Fitting a helical minibinder to a diguanylate cyclase

This site on a diguanylate cyclase from Hippea maritima posed a mixed chemical problem. Its helices presented aliphatic and aromatic side chains among charged ones, with polar loops alongside. A binder had to cover the nonpolar surface while leaving nearby charges with either a partner or access to water.

Target sequence: MAQKNKIIQLHEEAVRDPLTGLFNRRYMNLLAEIEFKKTKRYSHPLSVLMIDIDHFKNINDKYGHKLGDLVLKHVAHEIKNHIRSSDIPIRYGGEEFVIILPNTTKESAFILAERIRNHIAATPIFVDGMEIRCTVSIGASSMEDCPETFEELVNNSDKKMYLAKQSGRNRTII

Starting binder, 70 residues: DPMTLDEFIEILEEKFEEYREDEFEDLEDFRTRFVPLVEEALERGVDEEFAIAAYIILQNEVERELRRRQ

All structures and binding outcomes here were computed, and confirming them would take experiments. Each design introduced side-chain swaps into the incumbent, the best binder up to that point, and was compared with it. The starting binder made most of its contacts through helix 3, with support from helices 1 and 2.

1. Phe50Leu and Glu61Ala, both in helix 3, left predicted affinity about unchanged. Leucine lay against the target's Leu30 and Glu33 as phenylalanine had, suggesting that the aromatic ring was dispensable. Alanine kept the contact with target Ser85 but no longer reached Ser86. The binder gained contacts with target Tyr27 while losing polar links to Arg41 and Lys4. The incumbent stayed.

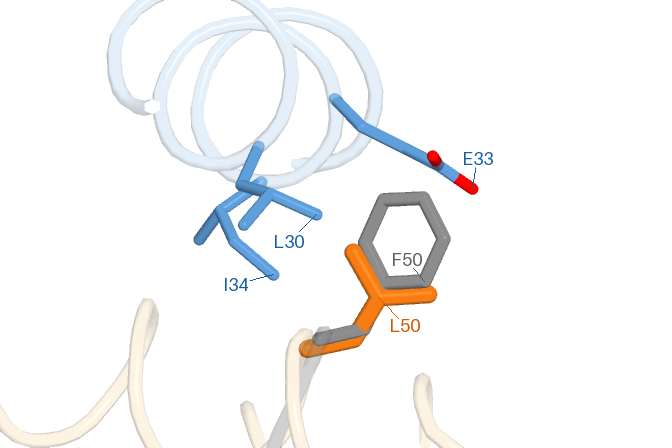
Phe50Leu beside target Leu30, Glu33 and Ile34, with the old side chain gray, the new one orange and target residues blue, as in all close-ups. These views use one predicted model apiece and draw its polar contacts as dashes; the text goes by what most predictions agree on, which may be fewer bonds.

2. With Asp6Glu in helix 1 and Gln59Leu in helix 3, the design ranked level with the incumbent. The binder, however, sat differently. Position 6 left the target's Lys37 and Arg41 for a salt bridge with Lys4, and position 59 traded a hydrogen bond to target Glu12 for packing against Arg26. The changed pose obscured each swap's local effect, and neither was kept.

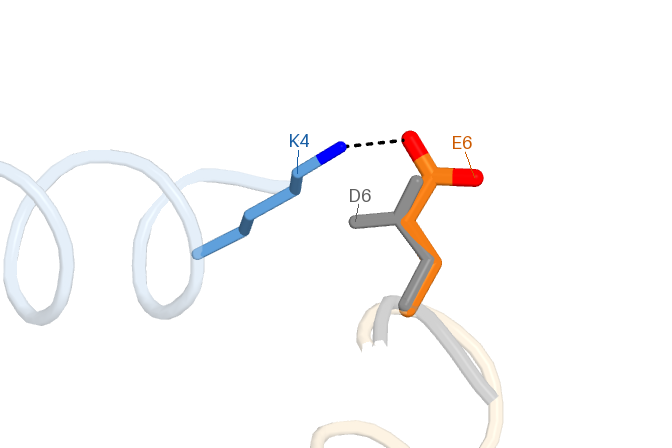
Asp6Glu near target Lys4, with the old binder superposed on the new pose.

3. Ala54Gln and Ile56Met, in helix 3, sharply decreased predicted affinity. Glutamine still touched the target's Ile34, but formed no hydrogen bond to the target to offset bringing an amide against nonpolar surface. Isoleucine had covered target His11, Val15 and Phe23, whereas methionine met only Glu12. Either change might have been costly in this setting, and the pair was discarded.

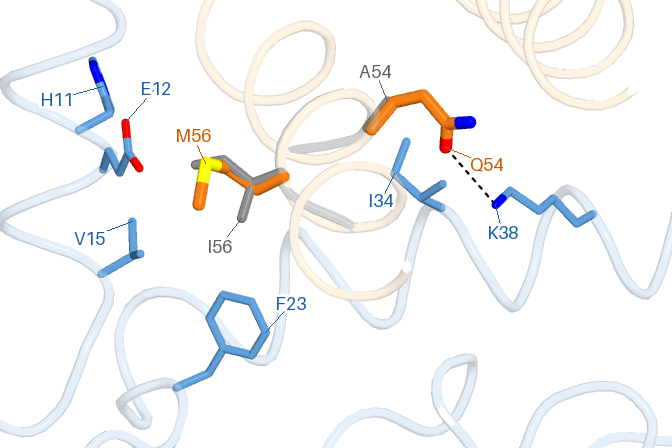
Ile56Met and Ala54Gln with target His11, Glu12, Val15, Phe23, Ile34 and Lys38.

4. The helix 2 swaps Val38Trp and Glu39Asp were strongly disfavored by the calculation. No reliable bound arrangement emerged. Valine had rested on the target's Ile8, while glutamate had lain against Met1 and Lys4 and hydrogen-bonded to the latter through backbone. A bulky indole may have crowded the contact, or the shorter acid may have fallen short. Both were dropped.

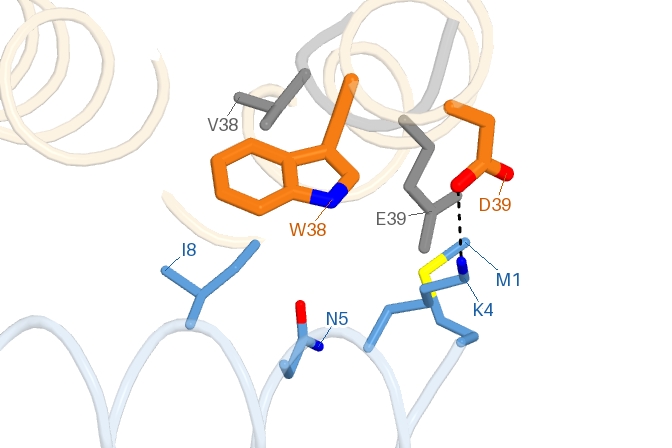
Glu39Asp and Val38Trp near target Met1, Lys4, Asn5 and Ile8.

5. A design carrying Tyr55Asn and Ile56His ranked far lower. Its placement on the target was uncertain, so only the old contacts were informative. These helix 3 neighbors had covered the target's Ile8, His11, Val15 and Phe23. Making both more polar plausibly removed too much hydrophobic packing, and the incumbent remained.

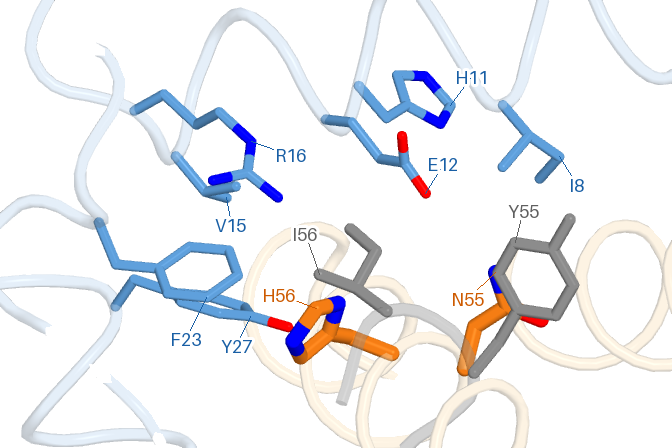
Ile56His and Tyr55Asn with target Ile8, His11, Val15 and Phe23.

6. Predicted affinity decreased steeply with Ala53Leu and Tyr55Leu. Again the complex could not be modelled with confidence. Alanine had sat against the target's Leu30, where there may have been room for little more than a methyl group, and leucine may have been a poor substitute for tyrosine's broad ring over target Ile8. Neither swap was retained.

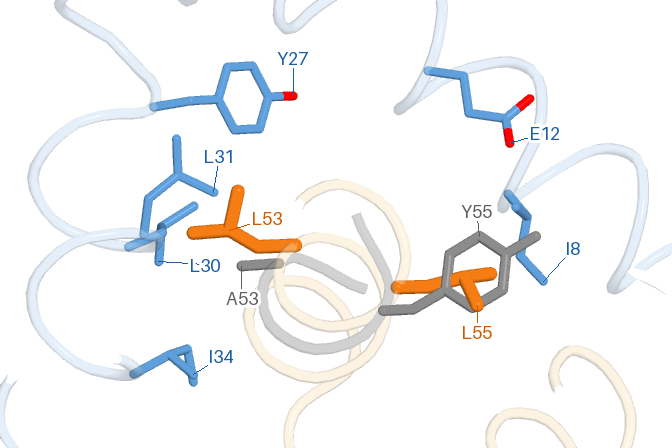
Ala53Leu and Tyr55Leu, superposed on the earlier design's pose, near target Ile8, Tyr27 and Leu30.

7. Glu13Asp in helix 1, together with Phe50Leu, increased predicted affinity. The shorter acid preserved the salt bridge to the target's Lys38 and added a hydrogen bond and packing with Tyr42. Leucine reached target Ile34 as well as Leu30 and Glu33, and binder Ala53 and Ile56 picked up target Tyr27. Phe50Leu had brought no net gain in design 1, which hinted at a role for aspartate, although its partner swap there was different. This design became the incumbent.

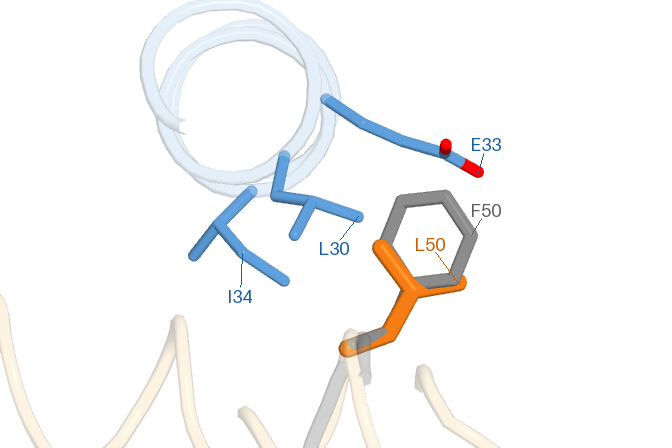
Phe50Leu with target Leu30, Glu33 and Ile34.

8. The calculation heavily disfavored Glu39Asp combined with Glu49Ile. It gave no trustworthy pose. In the incumbent, Glu39 hydrogen-bonded to the target's Asn5, and Glu49, early in helix 3, lay against target His11 and Leu30. Glu39Asp had now appeared in two poorly ranked designs, but never alone, so its responsibility remained unproven. The incumbent was unchanged.

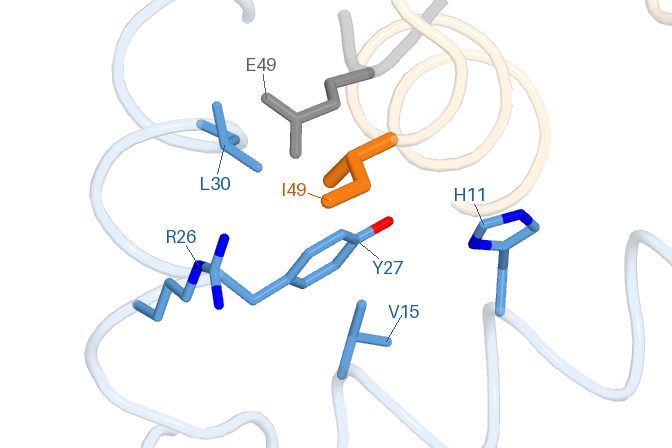
Glu49Ile near target His11, Arg26, Tyr27 and Leu30.

9. Pairing Glu49Ile with Glu65Gln, late in helix 3, gave a design that ranked lower. The binder shifted, placing isoleucine against the target's Phe23 instead of His11 and Leu30. Glutamine made no persistent contact where glutamate had hydrogen-bonded to target Ser85. An extra hydrophobic side chain may have encouraged another placement, and the neutral amide was a weaker hydrogen-bond acceptor. Both swaps were set aside.

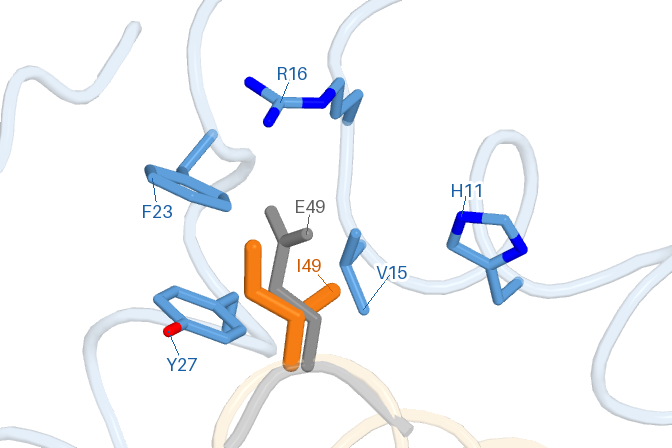
Glu49Ile near target His11 and Phe23, with the old binder superposed on the new pose.

10. Asn60Trp and Arg64Gln, in helix 3, were favored by the calculation. Asparagine had hydrogen-bonded to the target's Arg16 and touched Phe23. Tryptophan spread across Arg16, Phe23 and Pro89 and hydrogen-bonded to the backbone of Asp87, a setting suited to a broad ring bearing an NH donor. Glutamine gave up arginine's bonds to the backbone of target Lys80 and Ile83 but stayed against Ser85. The contacts pointed to tryptophan as the likelier contributor, though it was not tested alone. Both swaps were carried forward.

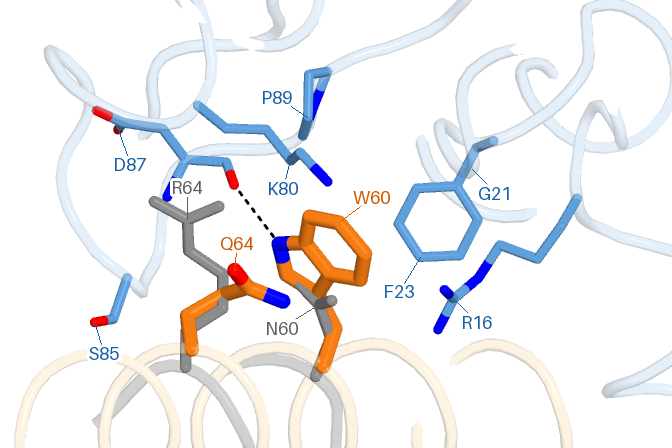
Asn60Trp and Arg64Gln with target Arg16, Phe23, Lys80, Ser85, Asp87 and Pro89.

11. Asp13Gln with Ile52Val, in helix 3, made no appreciable difference to predicted affinity. Glutamine only grazed the target's Lys38, losing the salt bridge and the hydrogen bond to Tyr42. Valine kept target His11 but lost Ile8, while binder Glu48 gained target Ile7. That so much could be given up suggested that these contacts were not individually essential. The incumbent held its place.

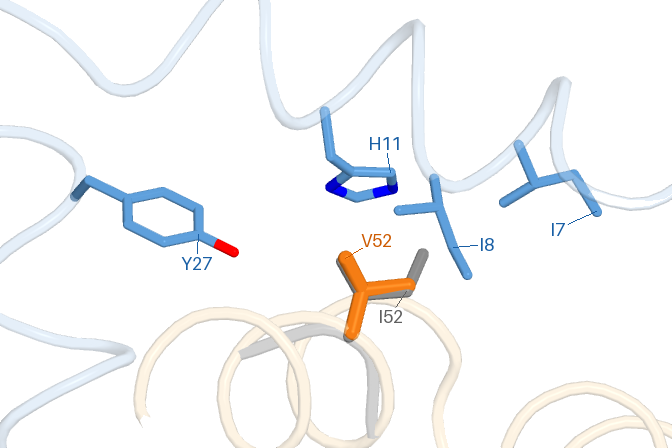
Ile52Val beside target Ile7, Ile8, His11 and Tyr27.

12. Ala54Gln, Ile56Met and Glu61Ala together ranked higher. This time glutamine hydrogen-bonded to the target's Lys38 while touching Ile34, giving its amide a partner. Methionine retained target His11, Glu12 and Tyr27 but released Val15 and Phe23. Alanine kept target Ser85 and lost Ser86. Binder Trp60 extended to target Leu22 and Lys80, while binder Arg68 lost its bond to Ser85. Since the first two swaps had fared so poorly in design 3, their value apparently depended on Glu61Ala, the swaps adopted in between, or both. All three entered the incumbent.

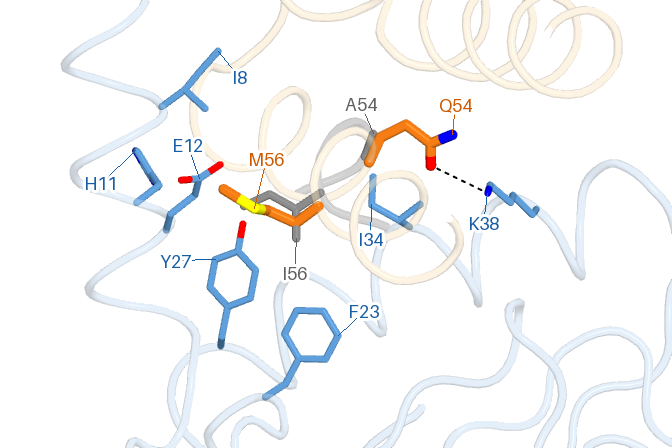
Ile56Met and Ala54Gln with target His11, Glu12, Phe23, Tyr27, Ile34 and Lys38.

13. A large decrease in predicted affinity followed Glu43Asp, in helix 2, and Ala53Gln. The binder found no well-defined position. Glu43 had formed a salt bridge with the target's Lys4, and Ala53 had fitted against target Leu30 with a backbone hydrogen bond to Tyr27. As in design 6, enlarging position 53 may have held the helix away, although shortening the acid could also have mattered. The pair was rejected.

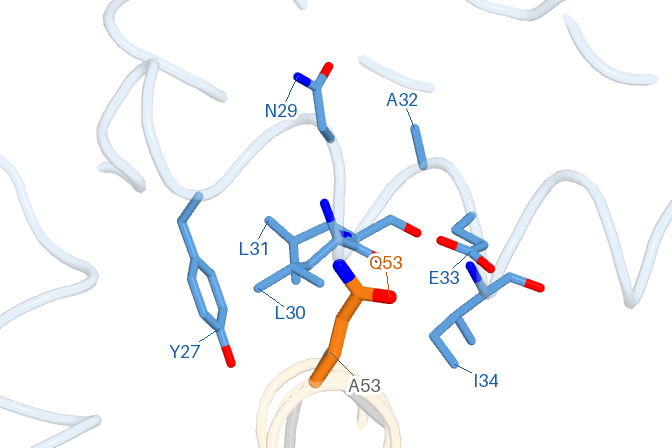
Ala53Gln, superposed on the earlier design's pose, near target Tyr27, Leu30, Leu31 and Ile34.

14. The triple swap Glu10Ile, Ile52Tyr and Arg67Ile was disfavored by the calculation. In helix 1, isoleucine replaced a salt bridge to the target's Arg41 with simple packing. Tyrosine reached only the same target residues as before, Ile8 and His11. Near the end of helix 3, position 67 lost its hydrogen bonds to target Asn81 and the Lys80 backbone. Small gains elsewhere seemingly failed to repay these polar losses, and none of the swaps was kept.

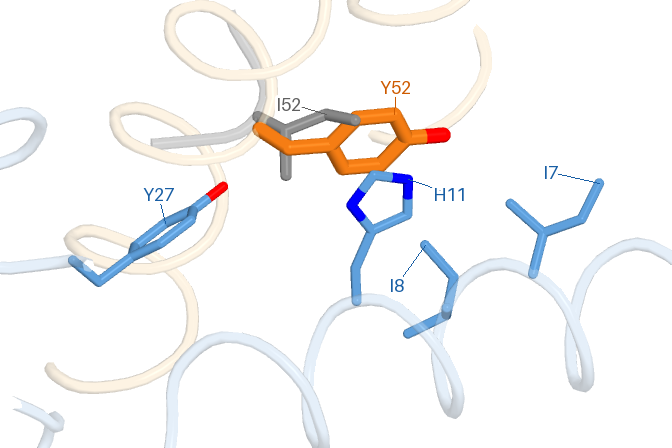
Ile52Tyr with target Ile7, Ile8, His11 and Tyr27.

15. Predicted affinity decreased with Glu43Ala, Met56Trp and Arg67Gln. Alanine could not maintain the salt bridge to the target's Lys4, and glutamine scarcely reached target Lys80. Tryptophan gained target Val15 and Arg16 but left His11, and binder Arg31 and Gln59 both lost their links to target Glu12. The indole may have disturbed that polar cluster, though the three effects could not be separated. The incumbent stood.

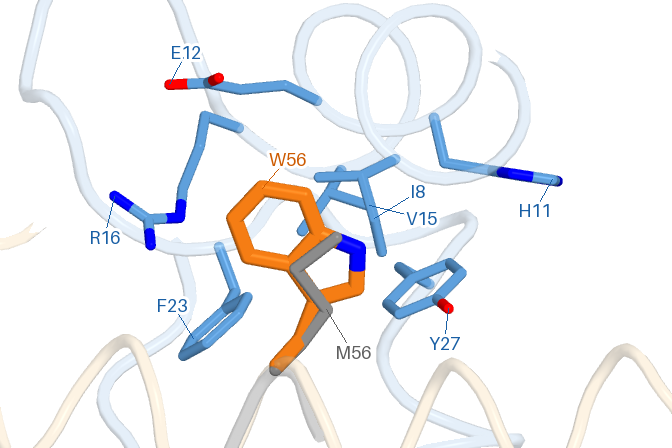
Met56Trp among target His11, Glu12, Val15, Arg16 and Tyr27.

16. Asp6Glu and Ile52Leu ranked far below the incumbent. Both swaps were conservative: glutamate kept the salt bridge to the target's Lys37, though not the backbone bond to Arg41, and leucine still met target Ile8 and His11. Elsewhere, helix 1 lost packing on target Lys37 and Ile34, binder Gln54 lost its bond to target Lys38, and binder Glu63 approached the like-charged target Glu12. The local contacts explained little of so large a drop, which may have reflected these wider changes. Neither swap was adopted.

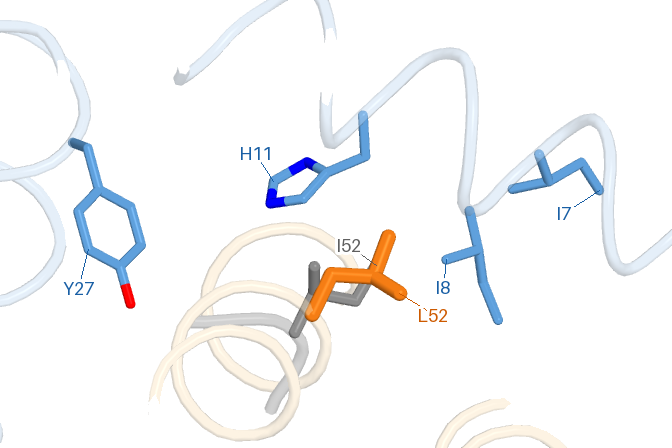
Ile52Leu beside target Ile7, Ile8, His11 and Tyr27.

Design 12 was the best overall, ranking far above the start with a confidently predicted interface. It carried Glu13Asp, Phe50Leu, Ala54Gln, Ile56Met, Asn60Trp, Glu61Ala and Arg64Gln.

Final binder: DPMTLDEFIEILDEKFEEYREDEFEDLEDFRTRFVPLVEEALERGVDEELAIAQYMILQWAVEQELRRRQ

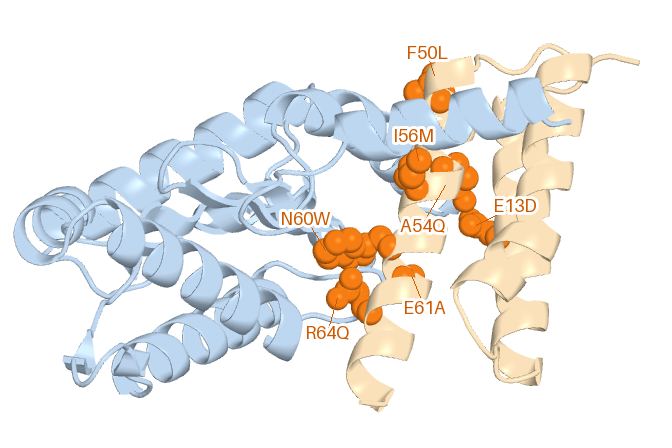
The whole final complex, with the target pale blue, the binder pale orange and side chains that differ from the start as orange spheres.

The predictions favored a closely fitted helix 3. On the binder, that meant aliphatic residues at 50 and 57 against target Leu30, Leu31 and Ile34, a small residue at 53, and tyrosine at 55 over target Ile8, supported by binder Val38 and Ile52. Tryptophan at 60 suited the surface around target Phe23 and Pro89. Glutamine at 54 and methionine at 56 were favored only in the later combination.

Around this core, the preferred designs paired binder acids at 6, 10, 13, 43 and 63 with target Lys37, Arg41, Lys38, Lys4 and Arg16, respectively, and kept binder Arg67 beside target Lys80 and Asn81. The calculations argued against enlarging positions 38 or 53, replacing Tyr55, shortening Glu39, making position 49 hydrophobic or removing Arg67. Because swaps were always tested in groups, each of these preferences remained an inference.